# Fitting a minibinder to an IraD/Gp25-like domain

How does a small helical protein grip a surface where greasy side chains lie among charged ones? Covering the first kind releases water, while covering the second is costly unless each charge finds a partner. Such a surface belongs to our target, an IraD/Gp25-like domain-containing protein from Lachnotalea glycerini.

Target sequence: MTIDTSSFDLNFNYQSPEIEDIKRCLVTLYSTKAGQQPLDREFGLACDFISAPIDVCKNLYALEVIEKTERYEKRAQVADVTYHTNYDTGQLEPIILLGAADHYKEVGEDEE

Starting binder: SKFLERLKKRMDEVHPGMEGAKRRFLYQAERVADKVENYSDEKMEEIIDIFIELFKRYIEAVEEREKNN

Modelled complex:
């Protein structure tokens, strides 16, 4: 059983007029294989899973999605990654939950 | 958990600060910790190496964002 990196769904847990633009950017980001963009070889997902078991591969996929979202789409943050099993293909289809970026809580003091 | 303790120690060796980023990474690792705990020490270390490589890239992305305001 493997992860189908081309069949993912994006869900947003908030409302914003920017969501359609953010979704378009994330679809491009998550659909691109890293290393295929000559001007930015890191754009996209590498998803180079080694001989790790599937439960570890799920975690590694989620971590790469988190890292690339932080690098390339700063208006959103990944809240969770879950998977739907497609029994016809034997593959896991990612479901990526996005939230609004909450960047100040981790960096410094309270705003006062 | 032997896995989480080793992972945290390795992350602290990579960067002494960035506690929020470390906490976020550890939350993800906790989801697989009980399975990894049952692995041999060699397999566990292989998996920790992979997590640390991703952590280094994540820290780089966070630092780049913060330097650019």
């Amino acid at each position: 059983m493997t992860i189908d990196t081309s069949s993912f769904d994006l869900n947003f847990n908030y409302q914003s007029p920017e969501i359609e633009d953010i979704k378009r950017c994330l679809v491009t980001l998550y659909s691109t294989k890293a290393g295929q963009q000559p001007l930015d070889r890191e754009f996209g997902l590498a998803c180079d899973f080694i001989s790790a078991p599937i439960d570890v591969c799920k975690n590694l996929y989620a971590l790469e999605v988190i890292e690339k979202t932080e690098r390339y789409e700063k208006r959103a943050q990944v809240a969770d990654v879950t998977y739907h099993t497609n029994y016809d293909t034997g593959q896991l289809e990612p479901i990526i939950l996005l939230g609004a970026a909450d960047h100040y809580k981790e960096v410094g003091e309270d705003e006062e | 958990s032997k896995f989480l303790e080793r992972l945290k120690k390795r992350m602290d060796e990579v960067h002494p600060g960035m506690e929020g980023a470390k906490r976020r990474f550890l939350y993800q690792a906790e989801r697989v910790a009980d399975k990894v705990e049952n692995y041999s020490d060699e397999k566990m270390e292989e998996i920790i190496d992979i997590f640390i490589e991703l952590f280094k890239r994540y820290i780089e992305a966070v630092e780049e964002r913060e330097k650019n305001n």

All structures and outcomes here are computed, and none comes from an experiment. Each candidate introduces binder mutations into the running best and is compared with it.

## Helix 3 and the target's helical face

Problem: The starting design has no reliable pose, so its contacts are unknown. What comes of F51→L + R57→M, both in helix 3?

Solution: The candidate scores below the start and is set aside. It gives up a ring and a charge, but with the pose still uncertain, no contact explains the result.

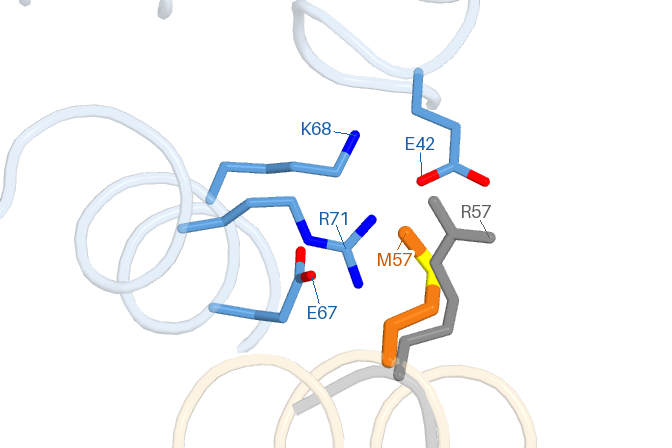
R57→M near target E42, E67, K68 and R71, with the old side chain gray, the new one orange and target residues blue. Here and below, any dashes link polar atoms that lie close in one sampled model; the description keeps to bonds found in a majority of the models.

Problem: From the same unplaced start, what about L54→K + E66→L?

Solution: The calculation strongly favors the pair, which becomes the running best. The binder now settles into place, with K54 lying against target L60 and forming a salt bridge to target E64, while binder L66 grazes target K105. Lysine's greasy stem and charged tip plausibly suit this boundary, though neither mutation is tested alone.

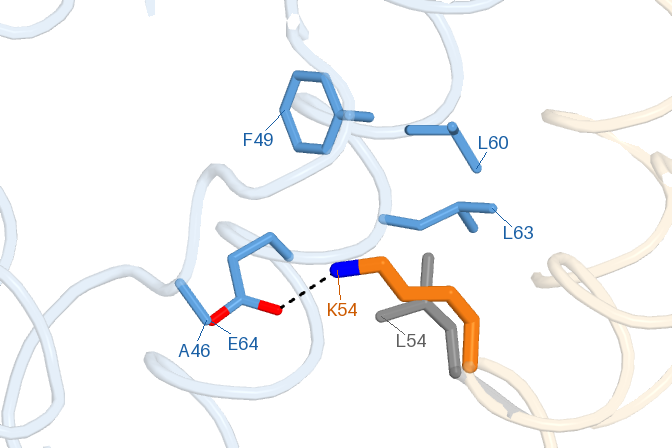
L54→K near target L60, L63 and E64.

## Where helices 2 and 3 meet the target

Problem: Binder Q28 touches target L63 and I66 and makes a backbone hydrogen bond to target N59. Binder R57 pairs with target E42 and E67, close to the target's positive K68 and R71. How does Q28→M + R57→Q fare?

Solution: It is much less likely to bind, by the model, and loses its defined pose. Removing the arginine's salt bridges is a plausible cause, but the methionine may contribute.

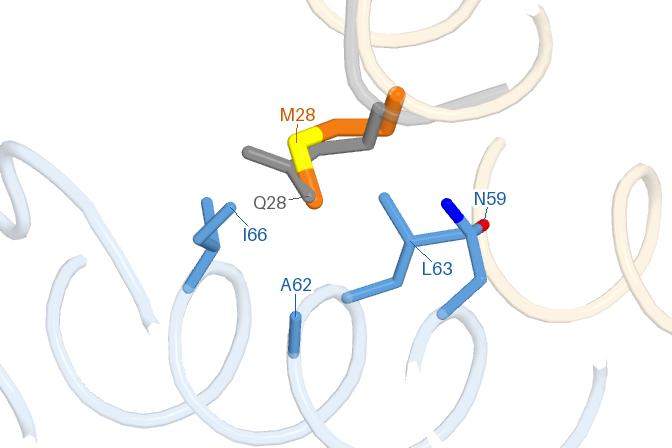
Q28→M near target N59, L63 and I66.

Problem: Binder E19 has no lasting partner, and A61 rests against target E70 and R71. What follows from E19→F + A61→S?

Solution: The modelled interface deteriorates sharply, leaving no dependable pose. Serine may suit that close contact poorly, or the new ring may lack a place to bury itself.

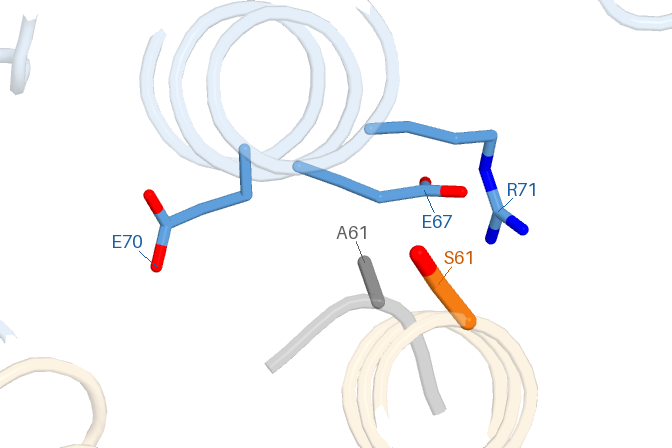
A61→S, laid onto the earlier design's pose, near target E67, E70 and R71.

Problem: Binder V32 nestles against target D55, V56 and N59. What does V32→F do?

Solution: It is predicted to diminish binding greatly. The ring keeps target D55 and N59 but loses V56. Elsewhere, a salt bridge from binder R24 to target E70 disappears, and one from binder E64 to target R71 appears. Phenylalanine is probably too bulky here.

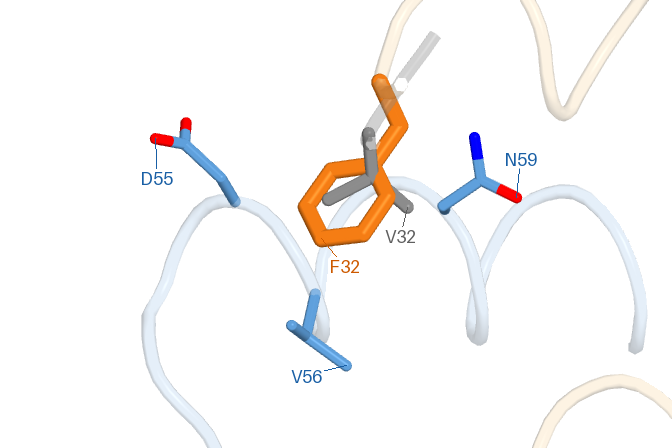
V32→F near target D55, V56 and N59.

Problem: Binder V62 only brushes target E70 and Y104. What happens with V62→W?

Solution: The candidate scores far below the running best and cannot be placed reliably. A light contact apparently need not mean there is room for tryptophan.

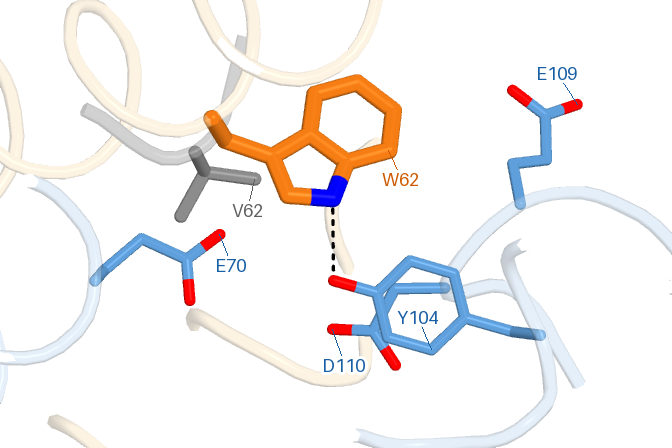
V62→W near target E70, Y104, E109 and D110.

## The target's strand and flanking loops

Problem: Return to binder Q28, beside target N59, L63 and I66. How does Q28→F compare?

Solution: The modelled interface improves, and F28 is carried forward. Its ring touches target I66, D80 and V81, and binder K54 gains target L63. Spanning the target's helix and strand with a flat, nonpolar surface seems to outweigh losses that include the salt bridge from binder R24 to target E70.

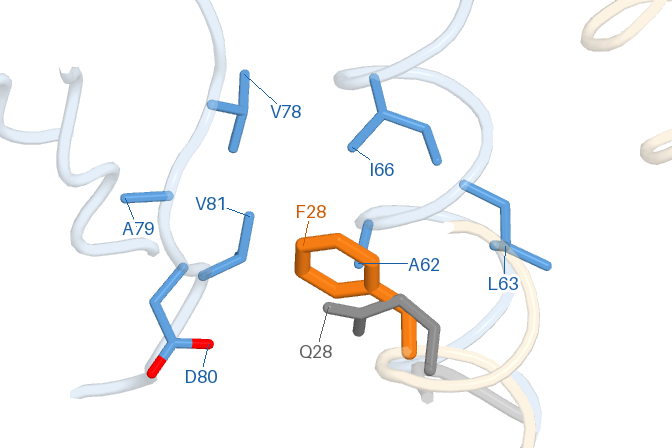
Q28→F near target I66, D80 and V81.

Problem: Binder R23 has no steady partner. Binder R65 touches target E70, K74 and Y104, forming a salt bridge with the first and a hydrogen bond to the backbone of the second. What about R23→P + R65→W?

Solution: The pair is strongly disfavored by the calculation. Tryptophan keeps the hydrogen bond and reaches target A101, but the salt bridge goes. Proline may also disrupt helix 2, so either mutation could be responsible.

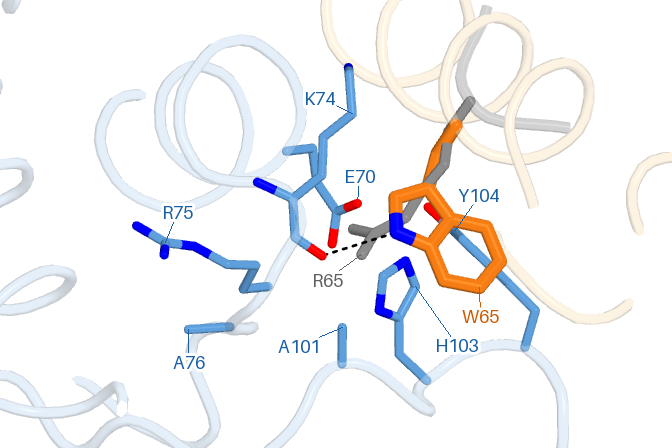
R65→W near target E70, K74, A101 and Y104.

Problem: Binder E19 grazes target E111, while binder R31 pairs with target D80 and hydrogen-bonds to the backbone of target V81. Where does E19→M + R31→V land?

Solution: It scores below the running best. Methionine skims target D110 and E111, and valine hardly reaches target N59. Losing arginine's polar links to the strand is the likeliest explanation, though that change is not isolated.

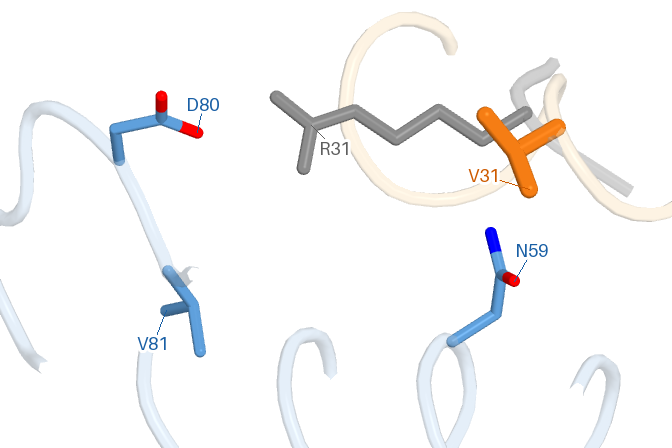
R31→V near target N59, D80 and V81.

## Around target N59 and L63

Problem: Binder Y27 leans on target D80, and binder F51 covers target N59, L60 and L63. What if Y27→F + F51→Y removes a hydroxyl from one ring and adds one to the other?

Solution: The exchange is predicted to boost binding, and both mutations join the running best. Y51 keeps the ring's contacts and adds a hydrogen bond to target N59, while F27 just brushes target A79. The new bond may help, although the pair shares the credit, and binder R31 loses its bond to target V81.

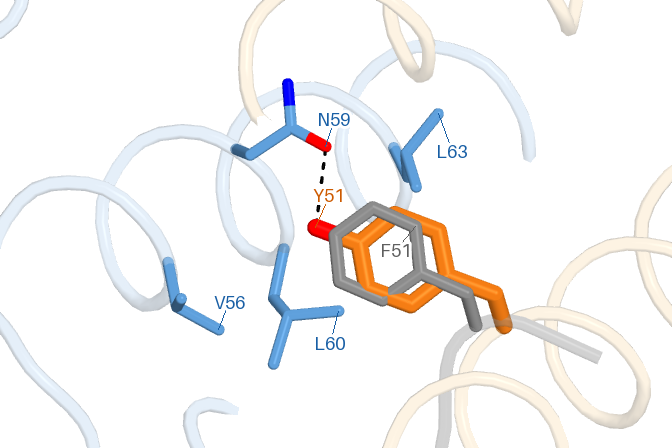
F51→Y near target V56, N59, L60 and L63.

Problem: Binder R23 now lightly touches target D110, as binder A29 does target N59 and L63. What results from R23→H + A29→Q?

Solution: By the model, this candidate is less likely to bind. Histidine finds no steady partner. Glutamine hydrogen-bonds to target N59, but binder F28 loses the backbone bond it makes there in the running best, and binder I50 leaves target L60. The added bond may come at its neighbors' expense.

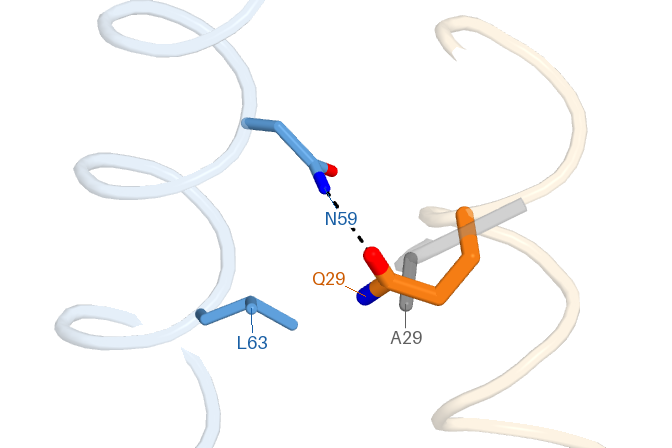
A29→Q near target N59 and L63.

Problem: Binder A21 makes no regular contact, and F25 sits against target L63. How does A21→K + F25→I turn out?

Solution: The modelled interface deteriorates greatly. Lysine only skims target Y104 and E111, isoleucine scarcely reaches target L63, and binder F28 leaves target D80. Thinner cover over the target's leucine may be part of the cost.

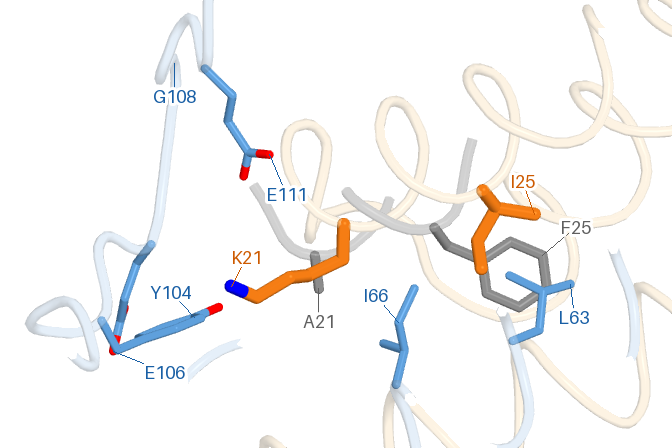
A21→K + F25→I near target L63, I66, Y104 and E111.

Problem: Binder K35 lies against target D55, and binder Y51 bonds to target N59 while covering L60 and L63. What do you expect of K35→Q + Y51→S?

Solution: The calculation disfavors it heavily. Glutamine gains a hydrogen bond to target D55, but serine loses the bond to N59 and only grazes the leucines. A hydroxyl probably needs the ring's reach here, though the lost lysine charge may matter too.

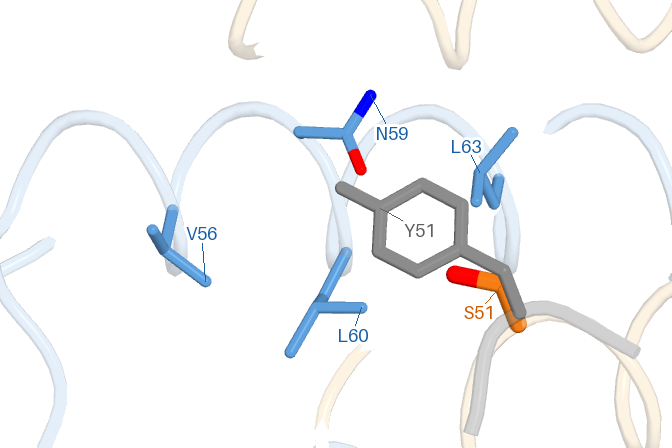
Y51→S near target V56, N59, L60 and L63.

## Between the central patch and the target's tail

Problem: Binder R24 touches target Q77 and bonds to the backbone of target V78. Binder F28 meets target I66 and D80, with its backbone bond to N59. What does R24→W + F28→V bring?

Solution: A large drop in binding is predicted, and no trustworthy pose remains. Both mutations replace links to the strand, and valine is presumably too short to span the gap as phenylalanine does.

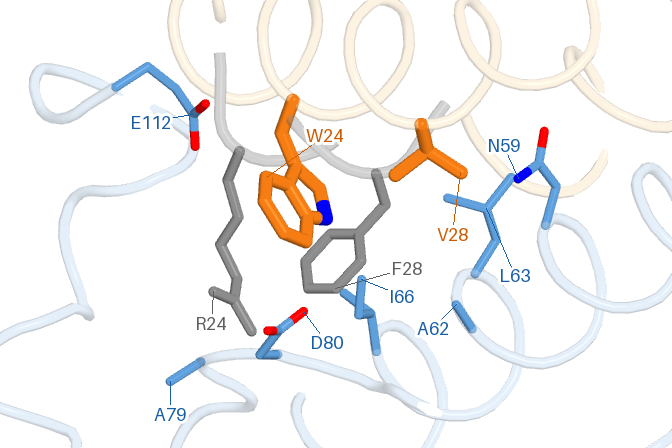
R24→W + F28→V near target N59, I66, A79 and D80.

Problem: M18, in a binder loop, touches target G108, and binder L66 now rests on target Y104. What about M18→R + L66→A?

Solution: The candidate scores about level with the running best, which stays in place. Neither new residue holds a contact, while binder R31 regains its bond to target V81. These outer contacts appear dispensable, or their loss is offset.

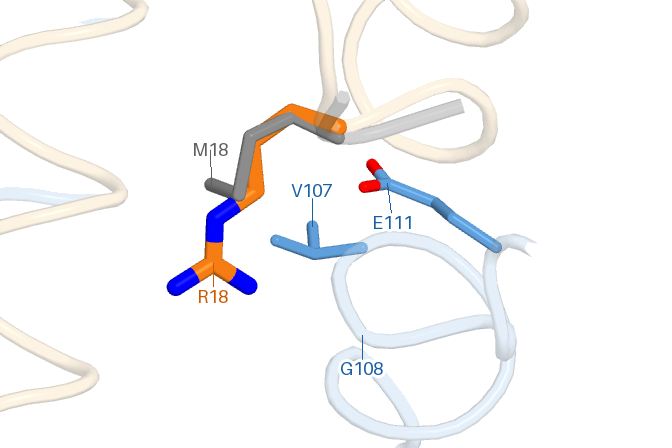
M18→R near target V107, G108 and E111.

Problem: Consider binder Y51 again, bonded to target N59 and covering L60 and L63. How does Y51→W fare?

Solution: It is far less likely to bind, by the model. Tryptophan touches the same residues without the hydrogen bond, and binder F28 trades its links to target N59 and D80 for A62 and L63. This single mutation suggests that tyrosine's size and hydroxyl suit the spot.

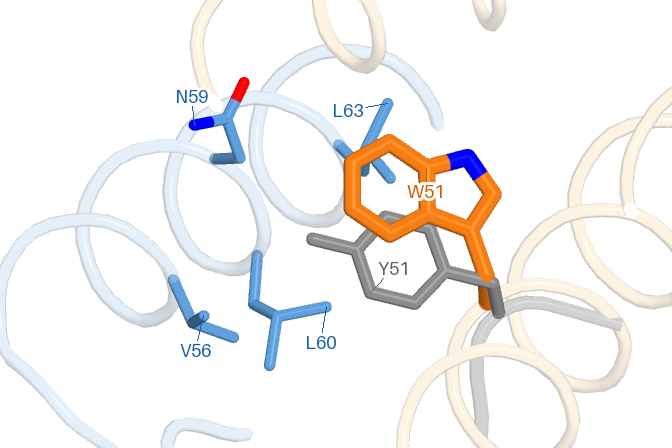
Y51→W near target V56, N59, L60 and L63.

Problem: Binder E19 brushes target D110, and binder F25 lies on target L63. What comes of E19→S + F25→M?

Solution: The pair is disfavored by the calculation. Serine bonds to the backbone of target E109 and methionine keeps target L63, yet binder F28, V32 and Y51 lose packing against target D80, V56 and N59, respectively. The flexible methionine may support this arrangement less well than a ring.

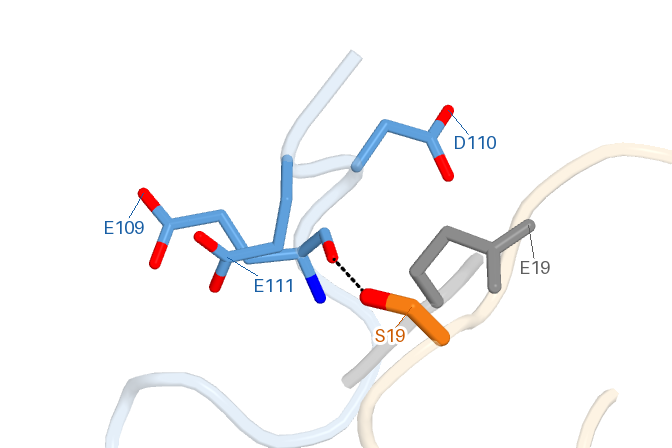
E19→S near target E109, D110 and E111.

## The whole interface

The overall best carries Y27→F + Q28→F + F51→Y + L54→K + E66→L. It scores far above the start and has a confidently predicted interface.

Final binder: SKFLERLKKRMDEVHPGMEGAKRRFLFFAERVADKVENYSDEKMEEIIDIYIEKFKRYIEAVEERLKNN

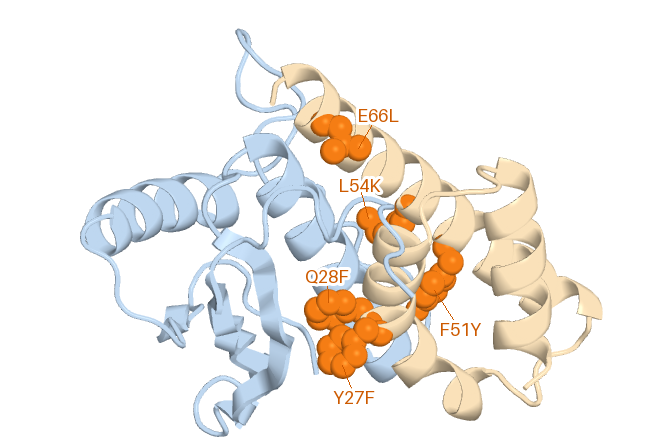
The final complex, with the target pale blue, the binder pale orange and side chains that differ from the start as orange spheres.

What, then, does this target want? At the center, the predictions favor well-fitted rings: binder F25 on target L63, binder F28 between target I66 and D80, and binder Y51 over target L60 and L63 with a hydrogen bond to N59. Compact side chains appear to suit binder positions 32, 61 and 62.

Around that center, they favor long, positive side chains facing the target's acids: binder R31 with target D80, binder K54 with target E64, binder R57 with target E42 and E67, and binder R65 with target E70.

Single mutations argue against phenylalanine at binder position 32 and tryptophan at 51 or 62. Paired mutations suggest, less directly, that a design should avoid giving up the central rings or the salt-bridging arginines, and should keep proline out of helix 2.